# A nanobody against the RNA-binding protein KhpA

Our target was KhpA, a small RNA-binding protein from the bacterial candidate phyla. The site spanned two short helices, the glycine-rich loop between them, and a nearby strand running into the C-terminal tail.

Target sequence: MKSFLEHLIKQLVNNPDEVVIDELREESGNFLYTITVSPQDMGIVIGKDGNTINSIRNLAKAKAIKDNVRIGIQLNEVYDNN

Starting nanobody: QVQLAESGGGLVQAGGSLRLSCAASGRTDSILYMGWFRQAPGKERDFVAGIIASDGRTYYADSVKGRFTITRDNYKNTLYLQMDSLKPEDTAVYYCKGIYIDDYTGSINTVWGQGTLVTVSS

Computed backbone of the complex, before any changes:
């Protein structure tokens, strides 16, 4: 899952070297994936209509079902410090 | 959880202006995205304008560029759509969309308002 998200997100963004996927295994046995991208790429990941992040989440959930695991997807909040 | 409530719709003549508001309530510090969509009778819900919470970047549909302005008051967690130079083809129900993180589950959730009607008469 982590490498799947890394590959997918790095193909979408302008700053692939700033992409970080953090994996946390919760005590329930579920996994939480936190996506970090540059602030300039946050708009690409979310999409102008907010549908890109939903598509990423849906693809990840489809893979999780196939792999028989339960996951959550989260974006790390990064604000423009301009 | 986040709830959205739109207001400011109404009847206006072509060339006129309206300002729509979308009040966000609940866990508004977890909002990643807010946007305006519209649905004309017999049509699908179309994107109008959006704003990214992290950097304030805005997006517009080509049909509204230069006429509509999206803004967000981060202190009030209220999204605005200033609509100028209105045309009959702008007649639709306007919906507010939010994308937020559920702090309890960590999941990314989508929420919609109930919509506000804008009618532009020729």
């Amino acid at each position: 899952m982590k490498s799947f998200l890394e590959h997918l997100i790095k193909q979408l963004v302008n700053n692939p070297d700033e992409v970080v996927i953090d994996e946390l295994r919760e005590e329930s046995g579920n996994f939480l994936y936190t996506i970090t991208v540059s602030p300039q790429d946050m708009g690409i990941v979310i999409g102008k209509d907010g549908n890109t992040i939903n598509s990423i989440r849906n693809l990840a959930k489809a893979k999780a079902i196939k792999d028989n695991v339960r996951i959550g997807i989260q974006l790390n909040e990064v604000y423009d410090n301009n | 959880q986040v709830q959205l409530a739109e207001s400011g719709g109404g009847l206006v003549q072509a060339g006129g202006s309206l300002r729509l508001s979308c009040a966000a309530s609940g866990r508004t510090d977890s909002i990643l995205y807010m946007g305006w969509f519209r649905q004309a009778p017999g049509k699908e819900r179309d994107f109008v304008a959006g704003i990214i919470a992290s950097d304030g970047r805005t997006y517009y549909a080509d049909s509204v560029k230069g006429r509509f302005t999206i803004t967000r008051d981060n202190y009030k967690n209220t999204l605005y759509l200033q609509m100028d130079s209105l045309k009959p083809e702008d007649t639709a129900v306007y919906y507010c969309k939010g994308i937020y993180i559920d702090d309890y589950t960590g999941s990314i959730n989508t929420v919609w308002g109930q919509g506000t009607l804008v009618t532009v008469s020729s």

Every structure and outcome here came from computation, and nothing was measured in an experiment. Positions run sequentially along each chain, not by an antibody numbering scheme. Each candidate was made from, and compared with, the current lead, which at first was the starting nanobody.

## The target's strand and glycine-rich loop

Let us begin in CDR3, with G to N at position 106. The glycine had only grazed the target's L32, I73 and Q74. Predicted affinity was lower, and the complex had no reliable pose. Perhaps a polar amide suited this partly hydrophobic spot poorly, though such faint contacts explain little.

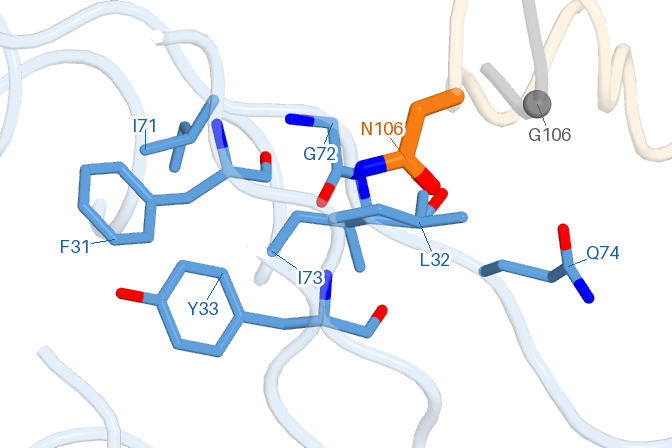
G to N at 106, overlaid on the earlier pose near target L32, I73 and Q74, with the old side chain gray, the new one orange and target residues blue. Throughout, dashed lines are the polar contacts of just the one model drawn; the text goes by what most predictions agree on, which may be fewer bonds.

Three CDR1 mutations came next: S to K at position 30, L to I at 32 and Y to N at 33. The serine had brushed target E77, and the leucine had packed against target L75 and E77. The tyrosine lay on target I46, K48, D49 and G50, hydrogen-bonding to the K48 backbone. This candidate ranked worse, with no dependable placement. Asparagine probably could not cover the loop as the ring had, but any of the three could have contributed.

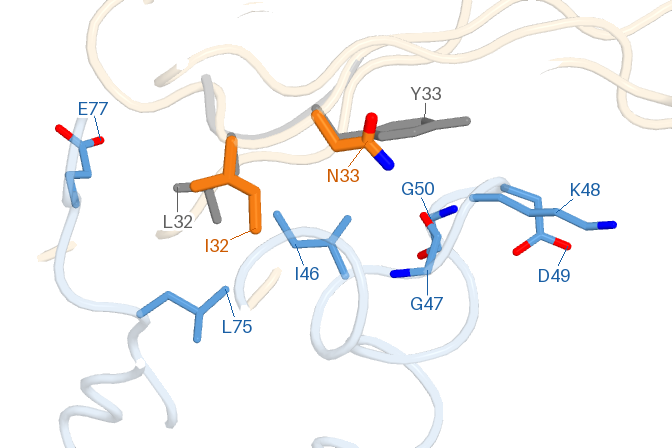
Y to N at 33 and L to I at 32, laid onto the earlier pose beside target I46 to G50, L75 and E77.

Another candidate combined Y to N at position 33 with K to S at 97 and G to Y at 106. Beside the tyrosine's loop contacts and the glycine's light ones, the lysine had hydrogen-bonded to target N51 and the D49 backbone. Computed binding went down. No clear pose emerged, plausibly because two residues holding the same loop were shortened at once.

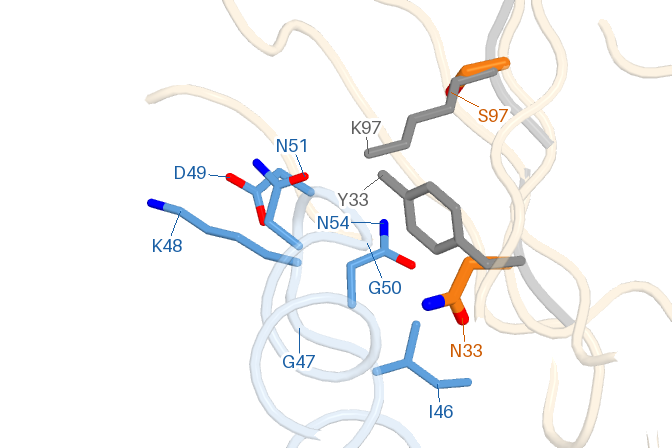
Y to N at 33 and K to S at 97, superimposed on the earlier pose near target K48, D49 and N51.

Then came D to W at position 55, G to T at 106 and I to K at 108. The aspartate had skimmed target P39 and Q40, and the glycine the strand. The isoleucine had packed on target I53, I73, Q74 and L75, its backbone hydrogen-bonding to R57. The set was predicted to destabilize the complex, and docking became uncertain. A charge in a hydrophobic patch beside an arginine is one suspect, though it was never tested alone.

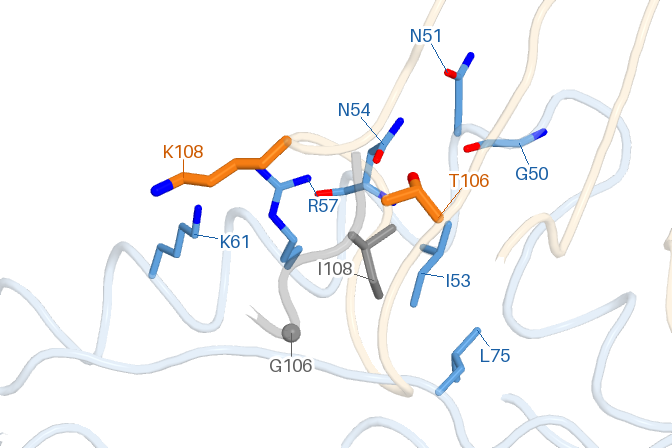
I to K at 108 and G to T at 106, placed on the earlier pose with target I53, R57 and L75.

What about Y to R at position 33 by itself, replacing the ring that lay across target I46 to G50? Predicted affinity decreased, and no convincing pose was found. Arginine might seem a partner for target D49, but the loop apparently favored tyrosine's particular shape and hydroxyl.

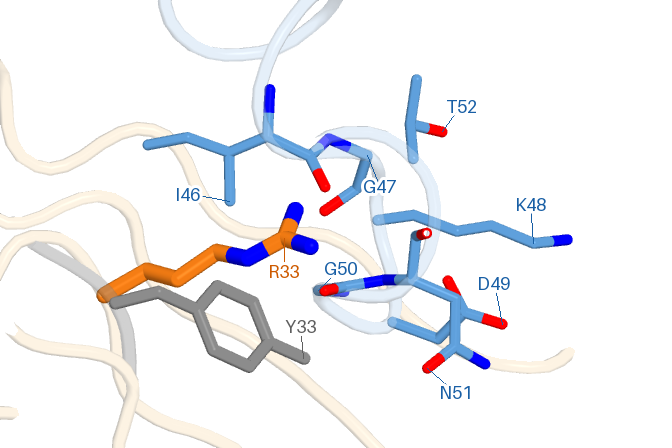
Y to R at 33, overlaid on the earlier pose against target I46 to G50.

## The helix facing CDR2, and the tail

In CDR2, I to G at position 52 removed a side chain that had rested on target G43 and I46. The candidate ranked worse and lacked a trustworthy pose. A glycine on a helix leaves a shallow hollow, which the isoleucine had probably filled.

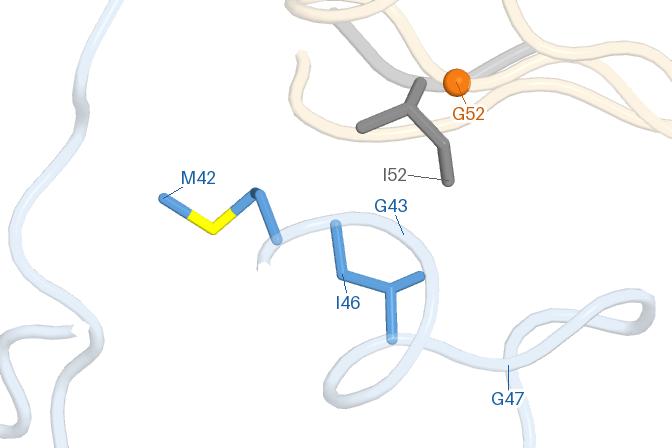
I to G at 52, with target M42, G43 and I46.

Back in CDR1, we had I to D at position 31, L to F at 32 and Y to G at 33. The isoleucine had just reached target E77, the leucine had packed on L75 and E77, and the tyrosine had covered the loop. Predicted affinity was lower, with the placement unresolved. Losing the ring could account for that, as could bringing an acid near target E77.

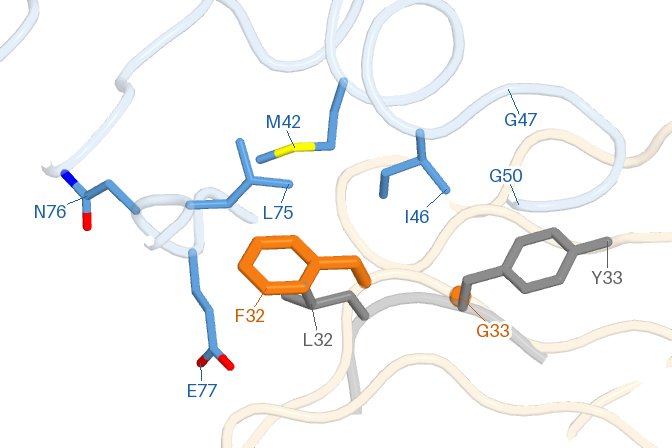
L to F at 32 and Y to G at 33, laid onto the earlier pose near target I46, G50, L75 and E77.

The next candidate carried L to H at position 32, A to L at 53 and D to Y at 55. The leucine had leaned on target L75 and E77, while the alanine had grazed Y79 and the aspartate P39 and Q40. Down went computed binding, again without a firm pose. Added bulk in CDR2 or added polarity at 32 may have been responsible.

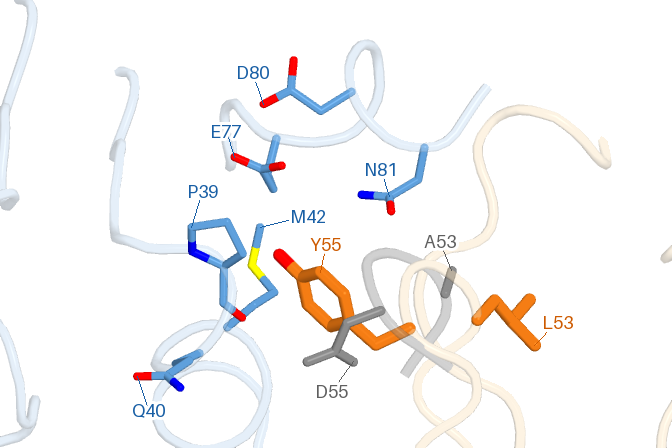
D to Y at 55 and A to L at 53, near target P39, Q40, M42 and D80.

Now consider A to S at position 53 together with D to R at 103. The alanine had lightly met target Y79, and the aspartate had no steady partner. Predicted affinity increased, and this pair became the current lead. The serine still only brushed Y79, but the arginine formed a salt bridge with target E77. Reversing a charge near the acidic tail was the likelier cause, although neither mutation was isolated.

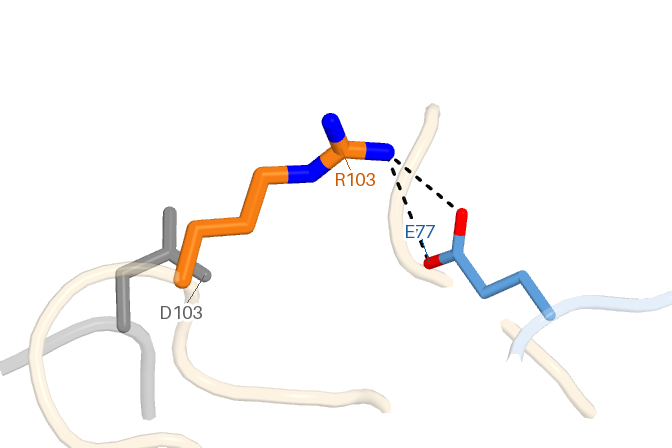
D to R at 103, with target E77.

On that background came S to A at position 54 and T to D at 110. The serine had packed on target M42 and Y79 and hydrogen-bonded to the P39 backbone, while its own backbone paired with D80. The threonine had barely reached target N54. Predicted affinity was about unchanged, so the current lead stayed. Alanine kept the M42 and D80 contacts, and aspartate hydrogen-bonded to N54. However, binder Y33 lost target G50 and binder K97 lost target N51, so gains and losses may have cancelled.

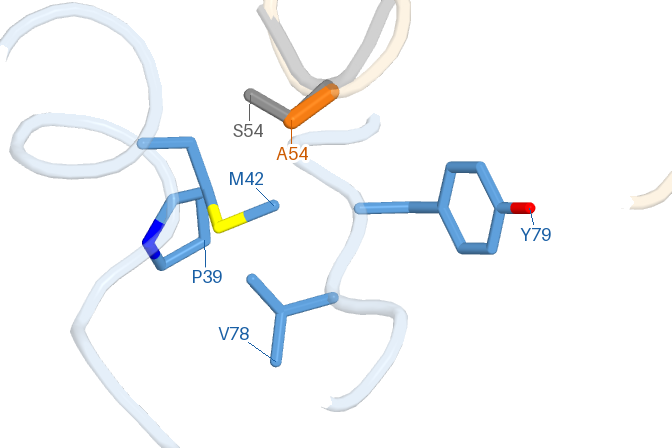
S to A at 54, among target P39, M42, V78 and Y79.

Y to M at position 59 replaced a ring that had packed against target K48. The candidate ranked far worse, and its pose could not be established. A flat aromatic face probably supported the lysine's long aliphatic stem in a way flexible methionine could not.

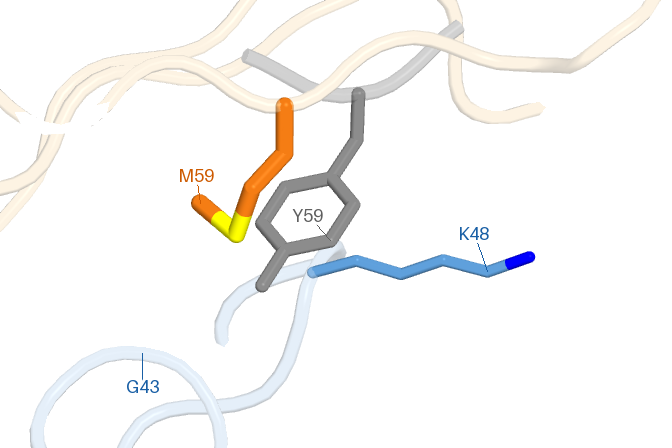
Y to M at 59, beside target G43 and K48.

Next, S to E at position 54 accompanied R to H at 103. The serine had sat among target P39, M42, Y79 and D80, and the arginine had held the salt bridge to E77. Computed binding went down sharply, leaving no credible pose. Glutamate may have been too large or too acidic there, and mostly neutral histidine would be a poor partner for E77.

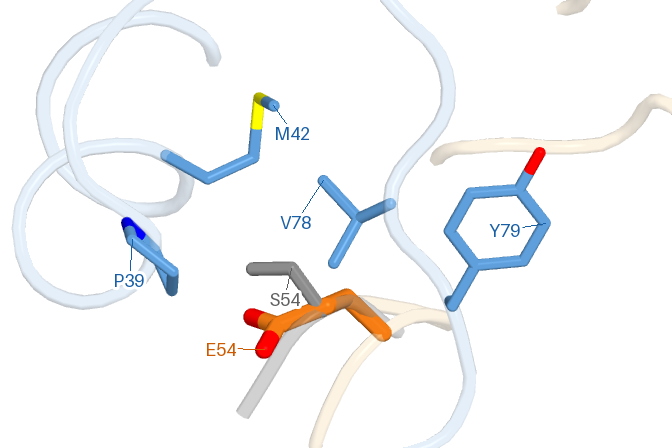
S to E at 54, with target P39, M42, V78 and Y79.

## Back at the glycine-rich loop

Would another aromatic do? Y to W at position 33 exchanged the ring that covered the target loop and bonded to its K48 backbone. Predicted affinity was much lower, with no settled pose. Tryptophan is larger and has no hydroxyl, so aromatic character alone was apparently insufficient.

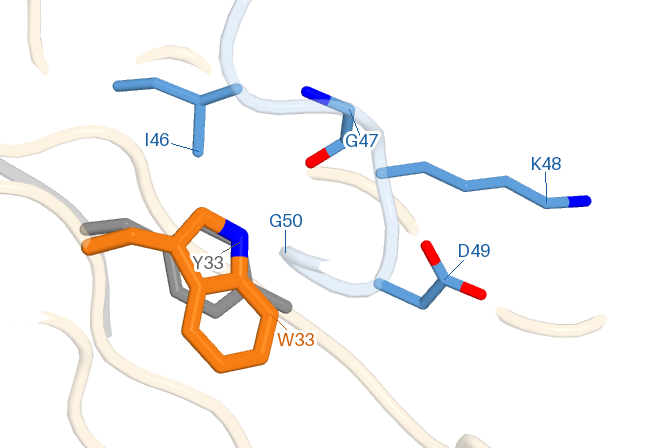
Y to W at 33, against target I46 to G50.

We then had Y to T at position 33, I to M at 52 and D to S at 55. The tyrosine had held the loop, the isoleucine had packed on target G43 and I46, and the aspartate had skimmed P39, Q40 and D80. These mutations were predicted to destabilize the complex greatly, and the pose was again doubtful. Disturbing both residues that met target I46 seems a reasonable explanation.

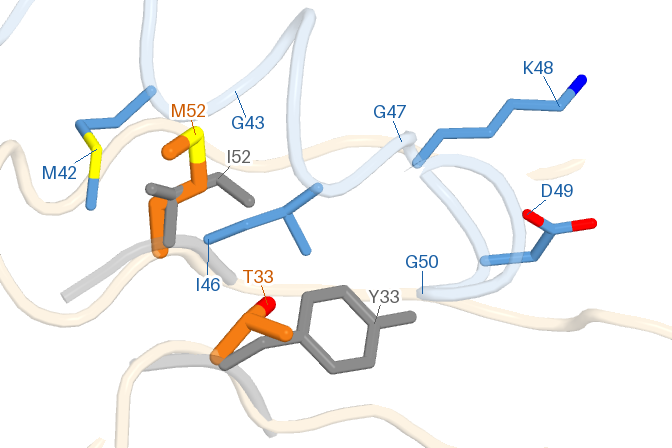
Y to T at 33 and I to M at 52, superimposed on the earlier pose along target G43 and I46 to G50.

## CDR3 along the strand, CDR1 by the tail

S to A at position 54 and T to D at 110 returned, now with I to L at 108. The serine had contacted target P39, M42, Y79 and D80, and the threonine had grazed N54. The isoleucine had packed on target I53, R57, I73, Q74 and L75. This candidate ranked better and became the current lead.

Alanine packed on target P39 and M42 and kept the D80 backbone bond, aspartate only brushed N54, and leucine packed on I53 and L75. Binder Y33 and K97 again lost target G50 and N51, respectively. Since the other two mutations had been neutral together, leucine apparently made the difference. Its shape may have fitted better, but its reduced contacts do not explain the gain.

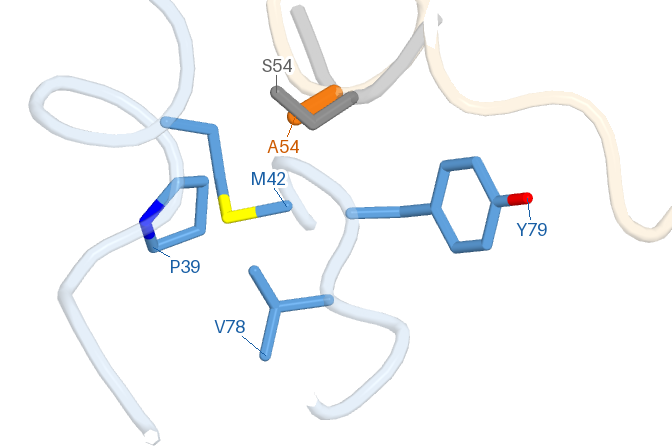
S to A at 54, beside target P39, M42, V78 and Y79.

I to N at position 31 altered a residue that had scarcely touched target Y79. Predicted affinity was higher, and the mutation was carried forward. Asparagine only grazed target E77 and Y79, while binder D29 lost a backbone hydrogen bond to Y79. The contacts offer no clear reason for this result.

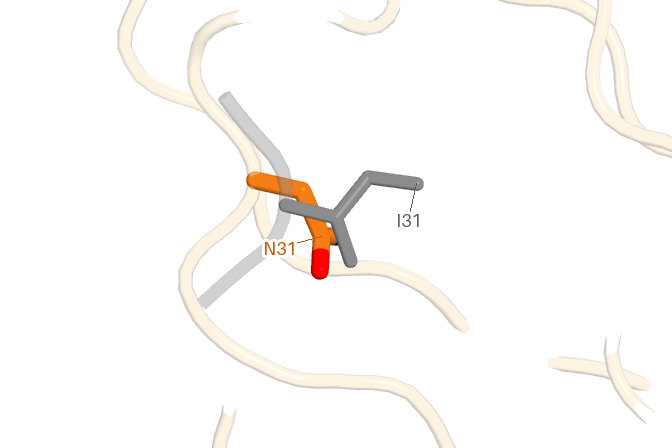
I to N at 31, with no target residue close enough to be drawn.

Another set joined Y to S at position 33, G to D at 106 and L to F at 108. The tyrosine had lain on the loop, the glycine had brushed target Q74, and the leucine had by then packed on I53, R57 and L75. Predicted affinity decreased steeply, and no reliable pose remained. Losing the tyrosine may have sufficed, so we learned little about the other two.

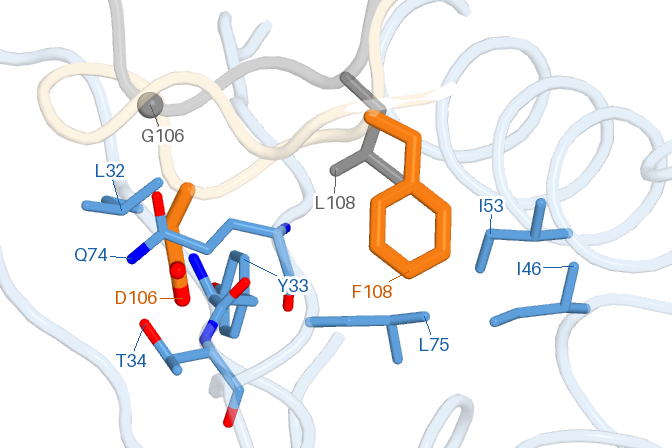
L to F at 108 and G to D at 106, overlaid on the earlier pose near target L32, I53, Q74 and L75.

I to N at position 101 changed a CDR3 residue that had packed on target E77. Computed binding went up, giving us a new current lead. The asparagine hydrogen-bonded to the target's L75 backbone. Binder L32 regained packing on E77, and binder L108 gained a backbone-to-backbone bond with target I73. An exposed strand edge offers unpaired polar groups, which an amide probably served better than a hydrocarbon.

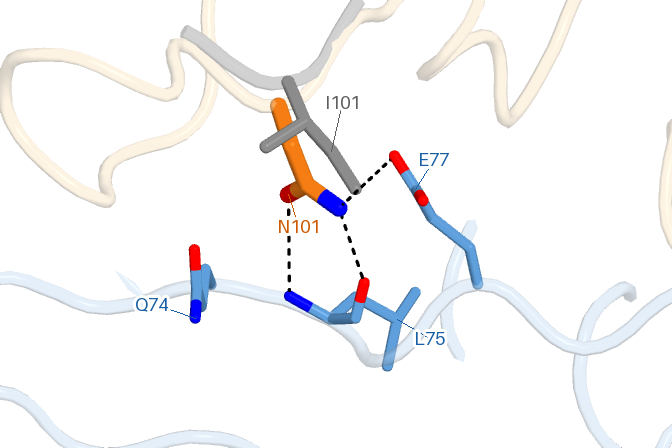
I to N at 101, with target Q74, L75 and E77.

S to H at position 30 came with N to M at 31 and G to M at 106. The serine had hydrogen-bonded to target E77, the asparagine had grazed Y79, and the glycine had skimmed L32 and G72 to Q74. The trio was predicted to stabilize the complex and was kept. Histidine packed on target Y79, M106 packed on target L32, and binder L108 regained target L75, while M31 had no steady partner. Added packing probably helped, though the credit cannot be divided. Methionine's presence at 106 also suggests that the earlier asparagine had not simply lacked room.

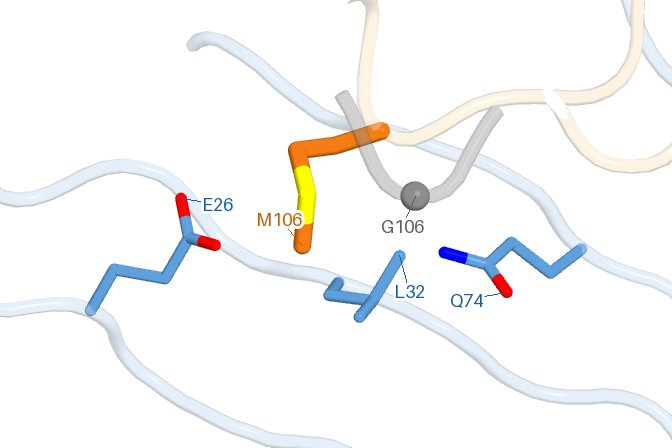
G to M at 106, near target E26, L32 and Q74.

## The interface as a whole

That candidate was the overall best, ranking far better than the start with a confidently predicted interface. It carried H30, M31, S53, A54, N101, R103, M106, L108 and D110.

Final nanobody: QVQLAESGGGLVQAGGSLRLSCAASGRTDHMLYMGWFRQAPGKERDFVAGIISADGRTYYADSVKGRFTITRDNYKNTLYLQMDSLKPEDTAVYYCKGIYNDRYTMSLNDVWGQGTLVTVSS

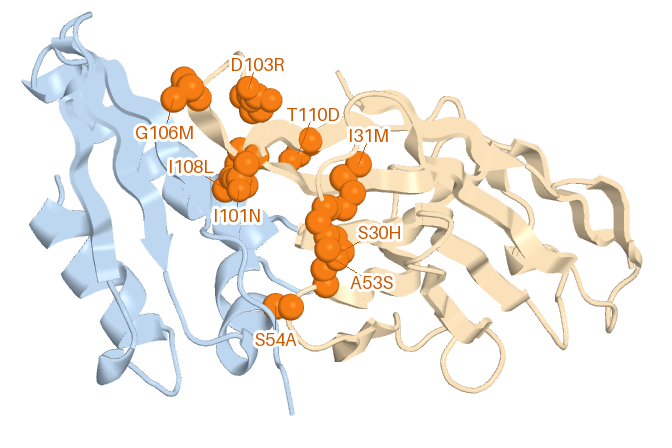
The final complex, with the target pale blue, the binder pale orange and side chains that differ from the start as orange spheres.

So what does this target want? At its glycine-rich loop, the predictions favored binder Y33 lying across I46, K48 and D49, and an aromatic Y59 against K48. Binder F37, F47, K97 and I99 completed that grip, though none was tested alone. On the adjoining helix, they favored hydrophobic I52 over target G43 and I46, and a small residue at 54 whose backbone paired with target D80.

Along the strand, they favored leucine at 108 against target I53, R57 and L75, and asparagine at 101 bonding to the L75 backbone. The best model also had binder L32 on target L75 and E77, M106 on target L32, and H30 on target Y79. Arginine at 103 accompanied a gain, although its salt bridge was not among the final contacts.

The predictions argued against replacing binder Y33, stripping the side chain from 52, giving up the ring at 59, or putting asparagine at 106. Charged residues at 54 and 108 also looked unfavorable, but that evidence came only from combined mutations.